The target is a response regulatory domain-containing protein. Its binding site combines a helical face near the N-terminus with a loop near the C-terminus, and the binder is a 63-residue minibinder with three helices.

Target sequence: MPIPFILLVEDNLIALTTIQSLAKQSQCRWLSADNAELAFSLATENQFDLIITDLGLPDFSGLELATRIRDWEVLNNKKPVPIIGLTVHAMNEEALSAGMNDLFMKPLTKADFQKLLADYVSK

Starting binder: PLESREEIEKIVRAVQKEMGVSKLFDPENFNYLVEFVLKNYGDDSRDELISYLREFFRDLKAQ

Computed backbone of the complex, before any changes:
């Protein structure tokens, strides 16, 4: 199986560092973005296997980020990338409407990270 | 050494280089790290972990 390539979107450095640690422990490659604008640029410039994004970002929300990525994929005939939101609240209906595949509670655990890889990447 | 302590040290040193030690004392950041470690490792009780982190952060600040 190829090494998973993951986009990590989180503006809090401690939260980002913990997720990067999980990715390293799971033998993944990654790029990181600390705002939605950079995340969108990276998402359109690279072929990620999975995008994990916080919903609360400093410029625009992770929900809006997901919507923009989905719109870009349709416009450019790209296969949808799995997008997972990280939340402190239950907002499943809004996330699904924005085109996210799932939501996980923060902080993300090793078990959560392994489940995400199994469900969305290892196919 | 405990696996949680080794992982905490790696995370803290990475953050220290990017944003400085003072941001680690922000209650939001401190609580996030506590919850992450408790959920992933289970080596310490909450009280033991908080005690360790407070001493560790103070030692970093003294450098």

At the start, binder helix 1 lies against target Leu13, Ile14, Thr17 and Thr18, while helix 2 reaches from target Asn12 to the loop around Pro107. Each design modifies the template, meaning the best design so far. All structures and outcomes here come from computation, not from experiment.

## Design 1: E18S/M19L

Problem: What does E18S/M19L do in helix 1?

Solution: Predicted binding is about unchanged, so the template stays. Both positions still touch target Leu13, and Leu19 also reaches target Ile14, without evident net benefit.

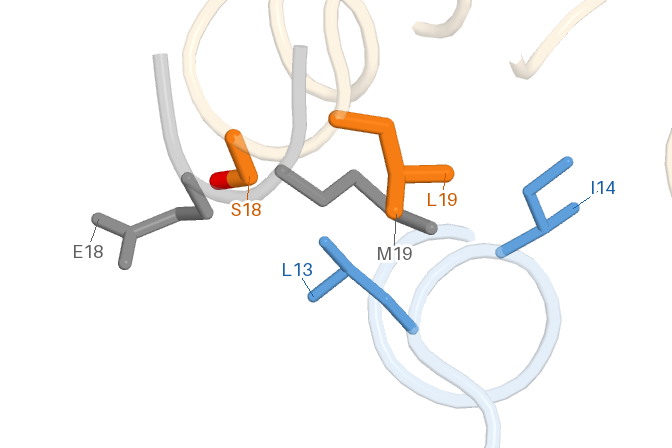
E18S/M19L beside target Leu13 and Ile14, with old side chains gray, new ones orange and target residues blue. These views use one predicted model apiece and draw its polar contacts as dashes; the text follows the consensus of the predictions, so the two can differ.

## Design 2: E9Q/D26S/S51D

Problem: How does E9Q/D26S/S51D, spanning helix 1, a loop and helix 3, fare?

Solution: It improves predicted binding and becomes the template. None of these positions consistently touches the target, before or after. Binder Leu33 newly meets target Ile14, suggesting an indirect effect that cannot be assigned to one substitution.

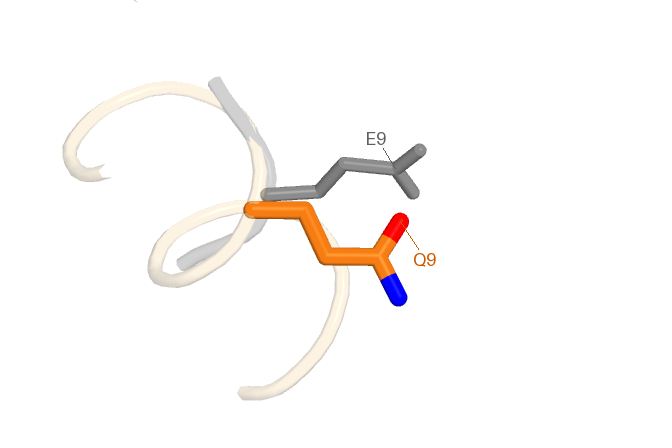
E9Q, with no target residue near enough to draw.

## Design 3: E35G

Problem: What follows from E35G in helix 2?

Solution: Predicted binding is greatly reduced. Glu35 rests against target Pro107 in the template, whereas the variant cannot be placed reliably. Glycine removes that side chain and may also loosen the helix.

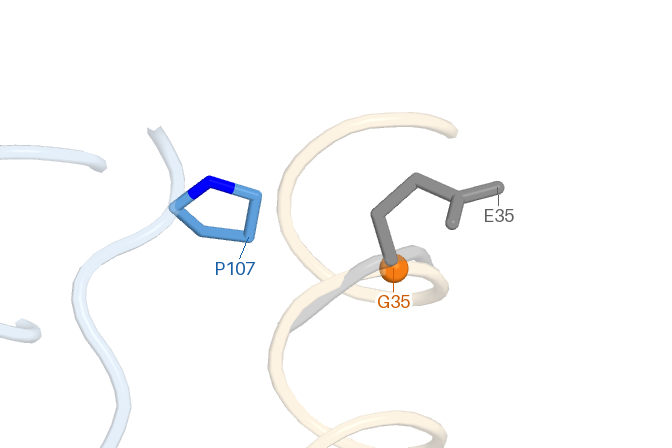
E35G beside target Pro107.

## Design 4: E18I/Y32M/K39W

Problem: What happens with E18I/Y32M/K39W in helices 1 and 2?

Solution: A large reduction in predicted binding follows, with no dependable binding arrangement. In the template, Glu18 touches target Leu13, Lys39 meets target Pro107 and Thr109, and Tyr32 spans target Ile14, Ala15, Thr18, Lys106 and Pro107. Losing that broad ring is a plausible cause, though this design does not isolate it.

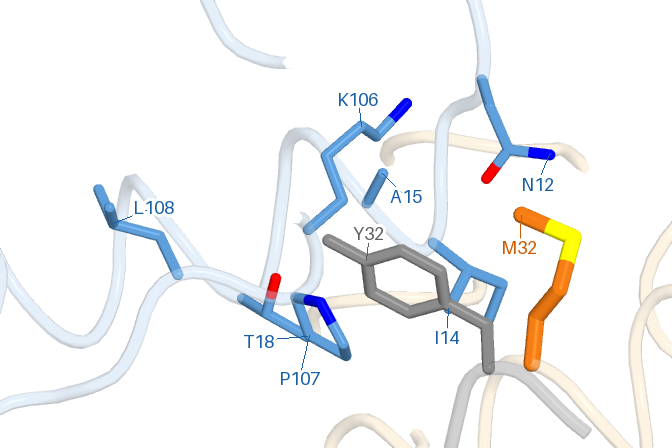
Y32M overlaid on the template's pose, near target Ala15, Thr18, Lys106 and Pro107.

## Design 5: Y32H

Problem: What does Y32H do alone in helix 2?

Solution: It sharply reduces predicted binding and leaves the binder's placement uncertain. Histidine is aromatic, but smaller and more polar than tyrosine, so it probably bridges the target's helix and loop less well.

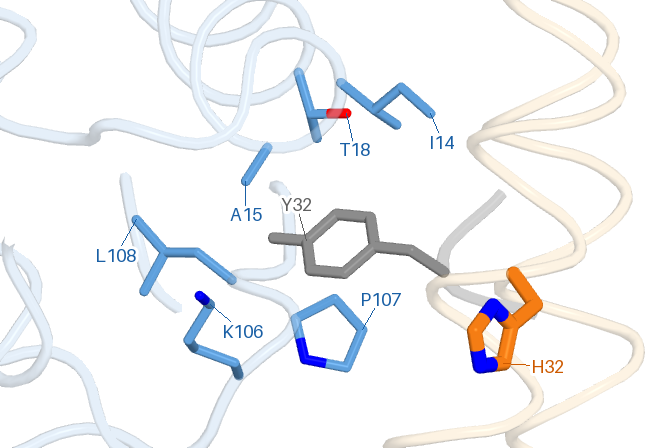
Y32H among target Ile14, Ala15, Thr18, Lys106 and Pro107.

## Design 6: N29D

Problem: How does N29D in helix 2 compare with the template?

Solution: Predicted binding is greatly improved, and this becomes the template. Like asparagine, Asp29 hydrogen-bonds to target Asn12 and touches target Ile14, but the binder shifts. Its Phe25 now meets target Ile14, and its Tyr41 hydrogen-bonds to target Gln25 and lies against target Lys110. Binder Glu7 releases target Ser21, and binder Ile11 leaves target Thr17 and Thr18. The charged carboxylate may accept a stronger hydrogen bond, favoring the new arrangement.

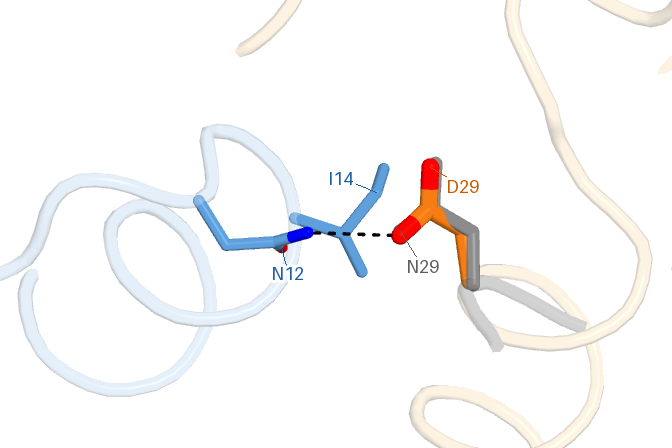
N29D beside target Asn12 and Ile14.

## Design 7: K39F/Y41Q

Problem: What is the effect of K39F/Y41Q in helix 2?

Solution: Predicted binding is essentially unchanged, and the pair is not kept. Phe39 only grazes target Thr109, where lysine packs, and Gln41 loses tyrosine's contacts with target Gln25 and Lys110. These contacts therefore seem dispensable.

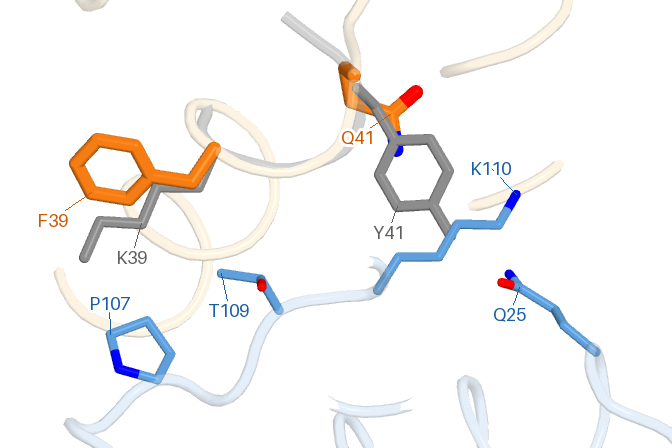
K39F/Y41Q near target Gln25, Pro107, Thr109 and Lys110.

## Design 8: F25N/Y52H

Problem: What comes of F25N/Y52H, in a loop and helix 3?

Solution: The pair strongly reduces predicted binding, and no reliable complex emerges. In the template, Phe25 covers target Ile14, while Tyr52 packs against and hydrogen-bonds to target Ser21. Both replacements are smaller and more polar, so either could be responsible.

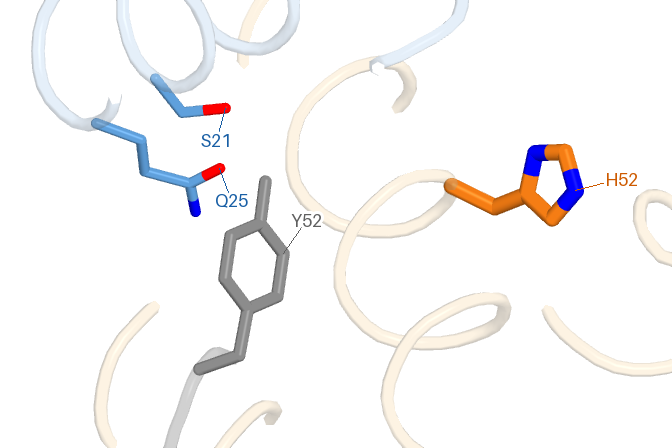
Y52H overlaid on the template's pose, near target Ser21 and Gln25.

## Design 9: F36L

Problem: How does F36L in helix 2 fare?

Solution: Predicted binding is much reduced. Leu36 keeps phenylalanine's contacts with target Thr18 and Pro107 but misses target Leu22, and binder Tyr52 loses its hold on target Ser21. Hydrophobicity alone appears insufficient here: the site seems to suit the phenyl ring's reach and shape.

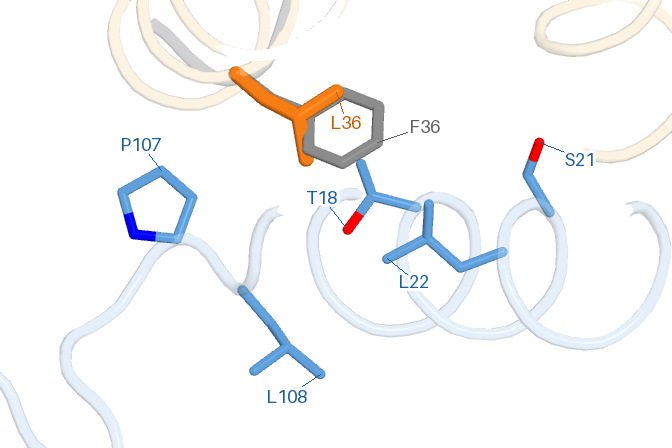
F36L among target Thr18, Ser21, Leu22 and Pro107.

## Design 10: Y32L/F36V/E55D

Problem: What does Y32L/F36V/E55D do in helices 2 and 3?

Solution: It greatly reduces predicted binding. Leu32 gains target Ile14 but loses target Thr18 and Lys106, Val36 misses target Leu22, and binder Tyr52 again leaves target Ser21. Asp55 preserves the salt bridge to target Lys24, making the missing rings the likelier cause.

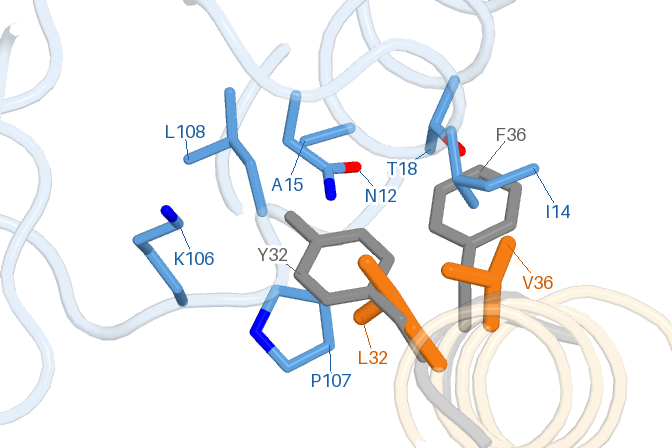
Y32L/F36V near target Ile14, Ala15, Thr18, Lys106 and Pro107.

## Design 11: D29L/N40A/L60I

Problem: What results from D29L/N40A/L60I in helices 2 and 3?

Solution: Predicted binding is sharply reduced, with no trustworthy placement. Leucine and alanine side chains cannot reproduce the hydrogen bonds from Asp29 to target Asn12 and from Asn40 to the target's Lys110 backbone. Isoleucine also alters the branching where Leu60 meets target Leu13, Ile14 and Thr17. Any of these could contribute.

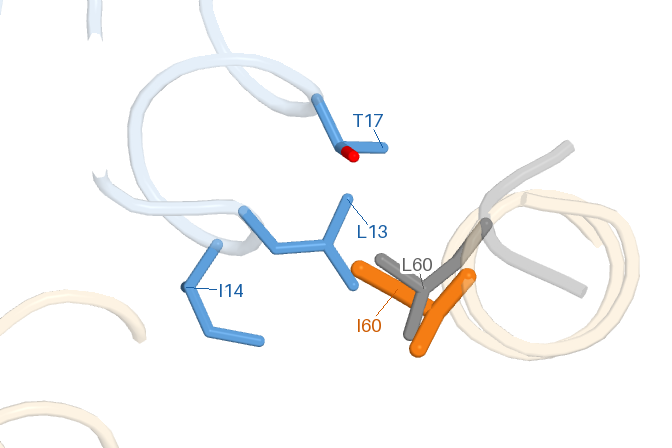
L60I beside target Leu13, Ile14 and Thr17.

## Design 12: Y32M/F36Y/F56Y

Problem: How does Y32M/F36Y/F56Y in helices 2 and 3 compare?

Solution: The reduction in predicted binding is large, and the complex is uncertain. Besides removing the Tyr32 ring, it adds hydroxyls where Phe36 meets target Thr18, Leu22 and Pro107, and where Phe56 meets target Ile14, Thr17 and Thr18. Burying those polar groups may be costly, but the effects cannot be separated.

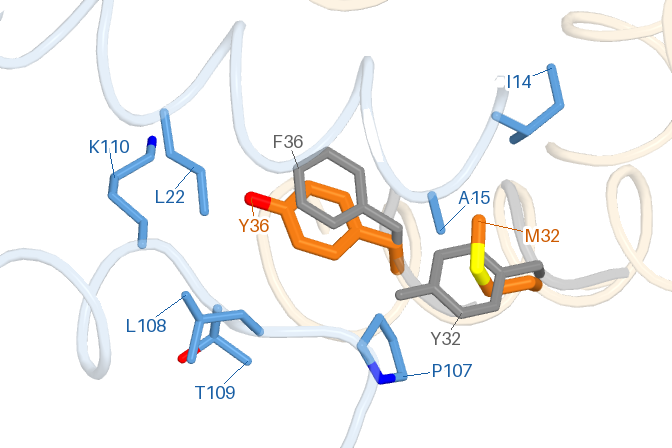
Y32M/F36Y overlaid on the template's pose, near target Ala15, Leu22 and Pro107.

## Design 13: Y32S/L33N/E55S

Problem: What happens with Y32S/L33N/E55S in helices 2 and 3?

Solution: Predicted binding is heavily reduced, and the binder finds no convincing position. Small polar residues replace the Tyr32 ring, Leu33, which brushes target Ile14 and Thr18, and Glu55, which pairs with target Lys24. Lost packing and lost charge pairing may both matter.

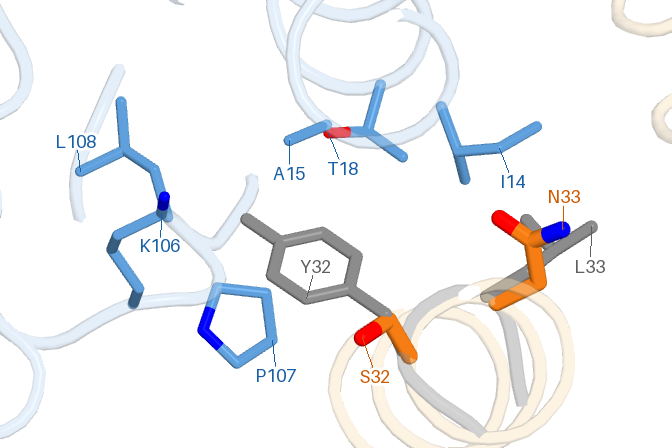
Y32S/L33N overlaid on the template's pose, near target Ile14, Thr18 and Pro107.

## Design 14: F25M/Q63F

Problem: What is the effect of F25M/Q63F at two loop positions?

Solution: Together they greatly reduce predicted binding. Met25 still touches target Ile14, but Phe63 gives up glutamine's packing against target Leu13 and its hydrogen bonds to target Thr17 and Gln20. Binder Leu60 also loses target Thr17. This points toward position 63 without excluding position 25.

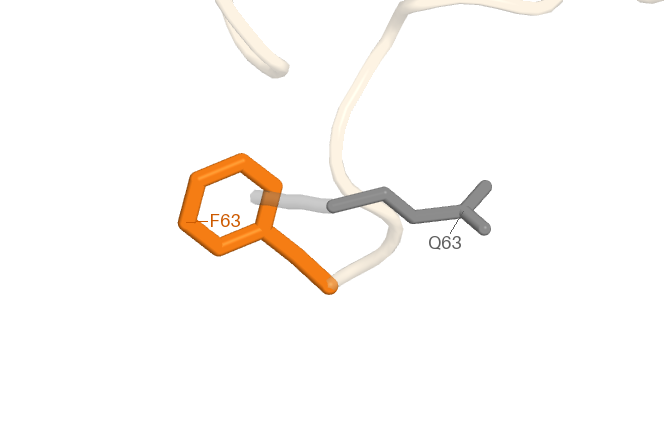
Q63F, with the template overlaid on the new pose and no target residue near enough to draw.

## Design 15: L2K/S22E

Problem: What follows from L2K/S22E, also at loop positions?

Solution: Predicted binding is improved, making this the template. Neither position has a lasting target contact before or after, so the contacts do not explain the gain.

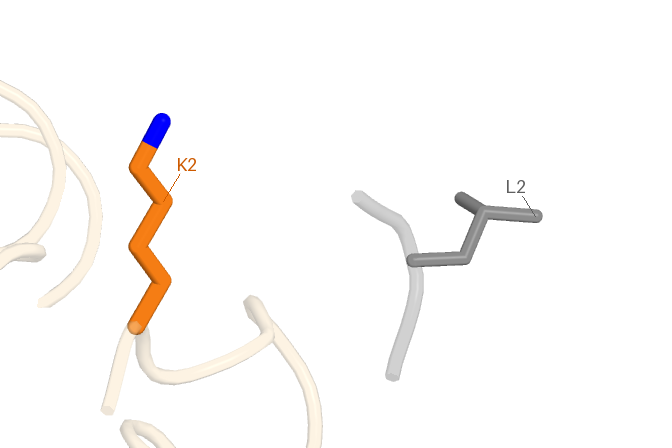
L2K, with the earlier template overlaid on the new pose and no target residue near enough to draw.

## Design 16: K10E

Problem: What does K10E do in helix 1?

Solution: It leaves predicted binding about the same and is not kept. Neither lysine nor glutamate steadily touches the target, which may explain why the charge reversal is tolerated.

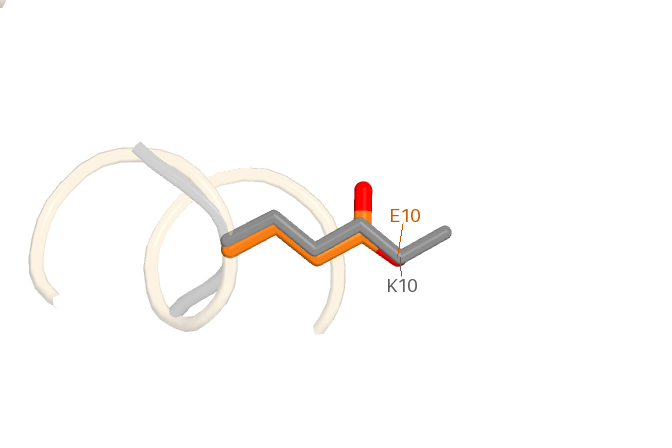
K10E, with no target residue close enough to show.

## The overall best

Design 15 is the best, with predicted binding greatly improved over the start. It carries L2K/E9Q/S22E/D26S/N29D/S51D.

Final binder: PKESREEIQKIVRAVQKEMGVEKLFSPEDFNYLVEFVLKNYGDDSRDELIDYLREFFRDLKAQ

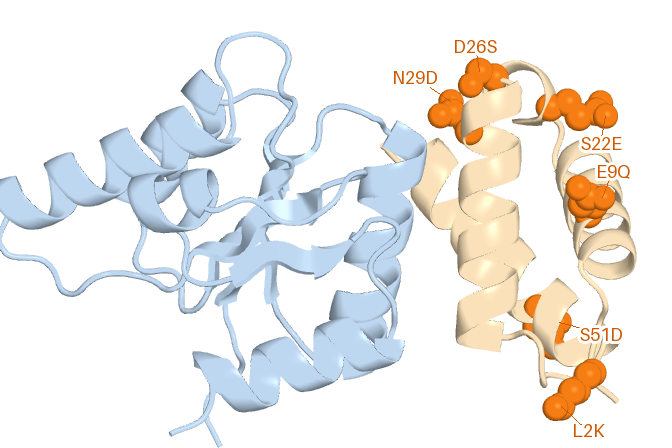
The final complex, with the target pale blue, the binder pale orange and side chains that differ from the start as orange spheres.

## What the target wants

The predictions favor an interface built on binder helices 2 and 3. Single substitutions support aspartate at 29 facing target Asn12, tyrosine at 32 spanning the target's helix and loop, phenylalanine at 36 reaching target Leu22, and glutamate over glycine at 35.

Combined substitutions suggest, less firmly, keeping hydrophobic Phe25, Phe56 and Leu60 against the target's Leu13 to Thr18 stretch, along with hydrogen-bonding Asn40, Tyr52 and Gln63. In the final model, acidic binder residues Glu55 and Asp59 pair with target Lys24. Binder positions 10, 39 and 41 tolerate the changes tried.

The predictions argue against shrinking the binder's rings at 32 and 36, placing glycine at 35 and, more tentatively, exchanging its hydrogen-bonding side chains at 29, 40 and 63 for nonpolar ones.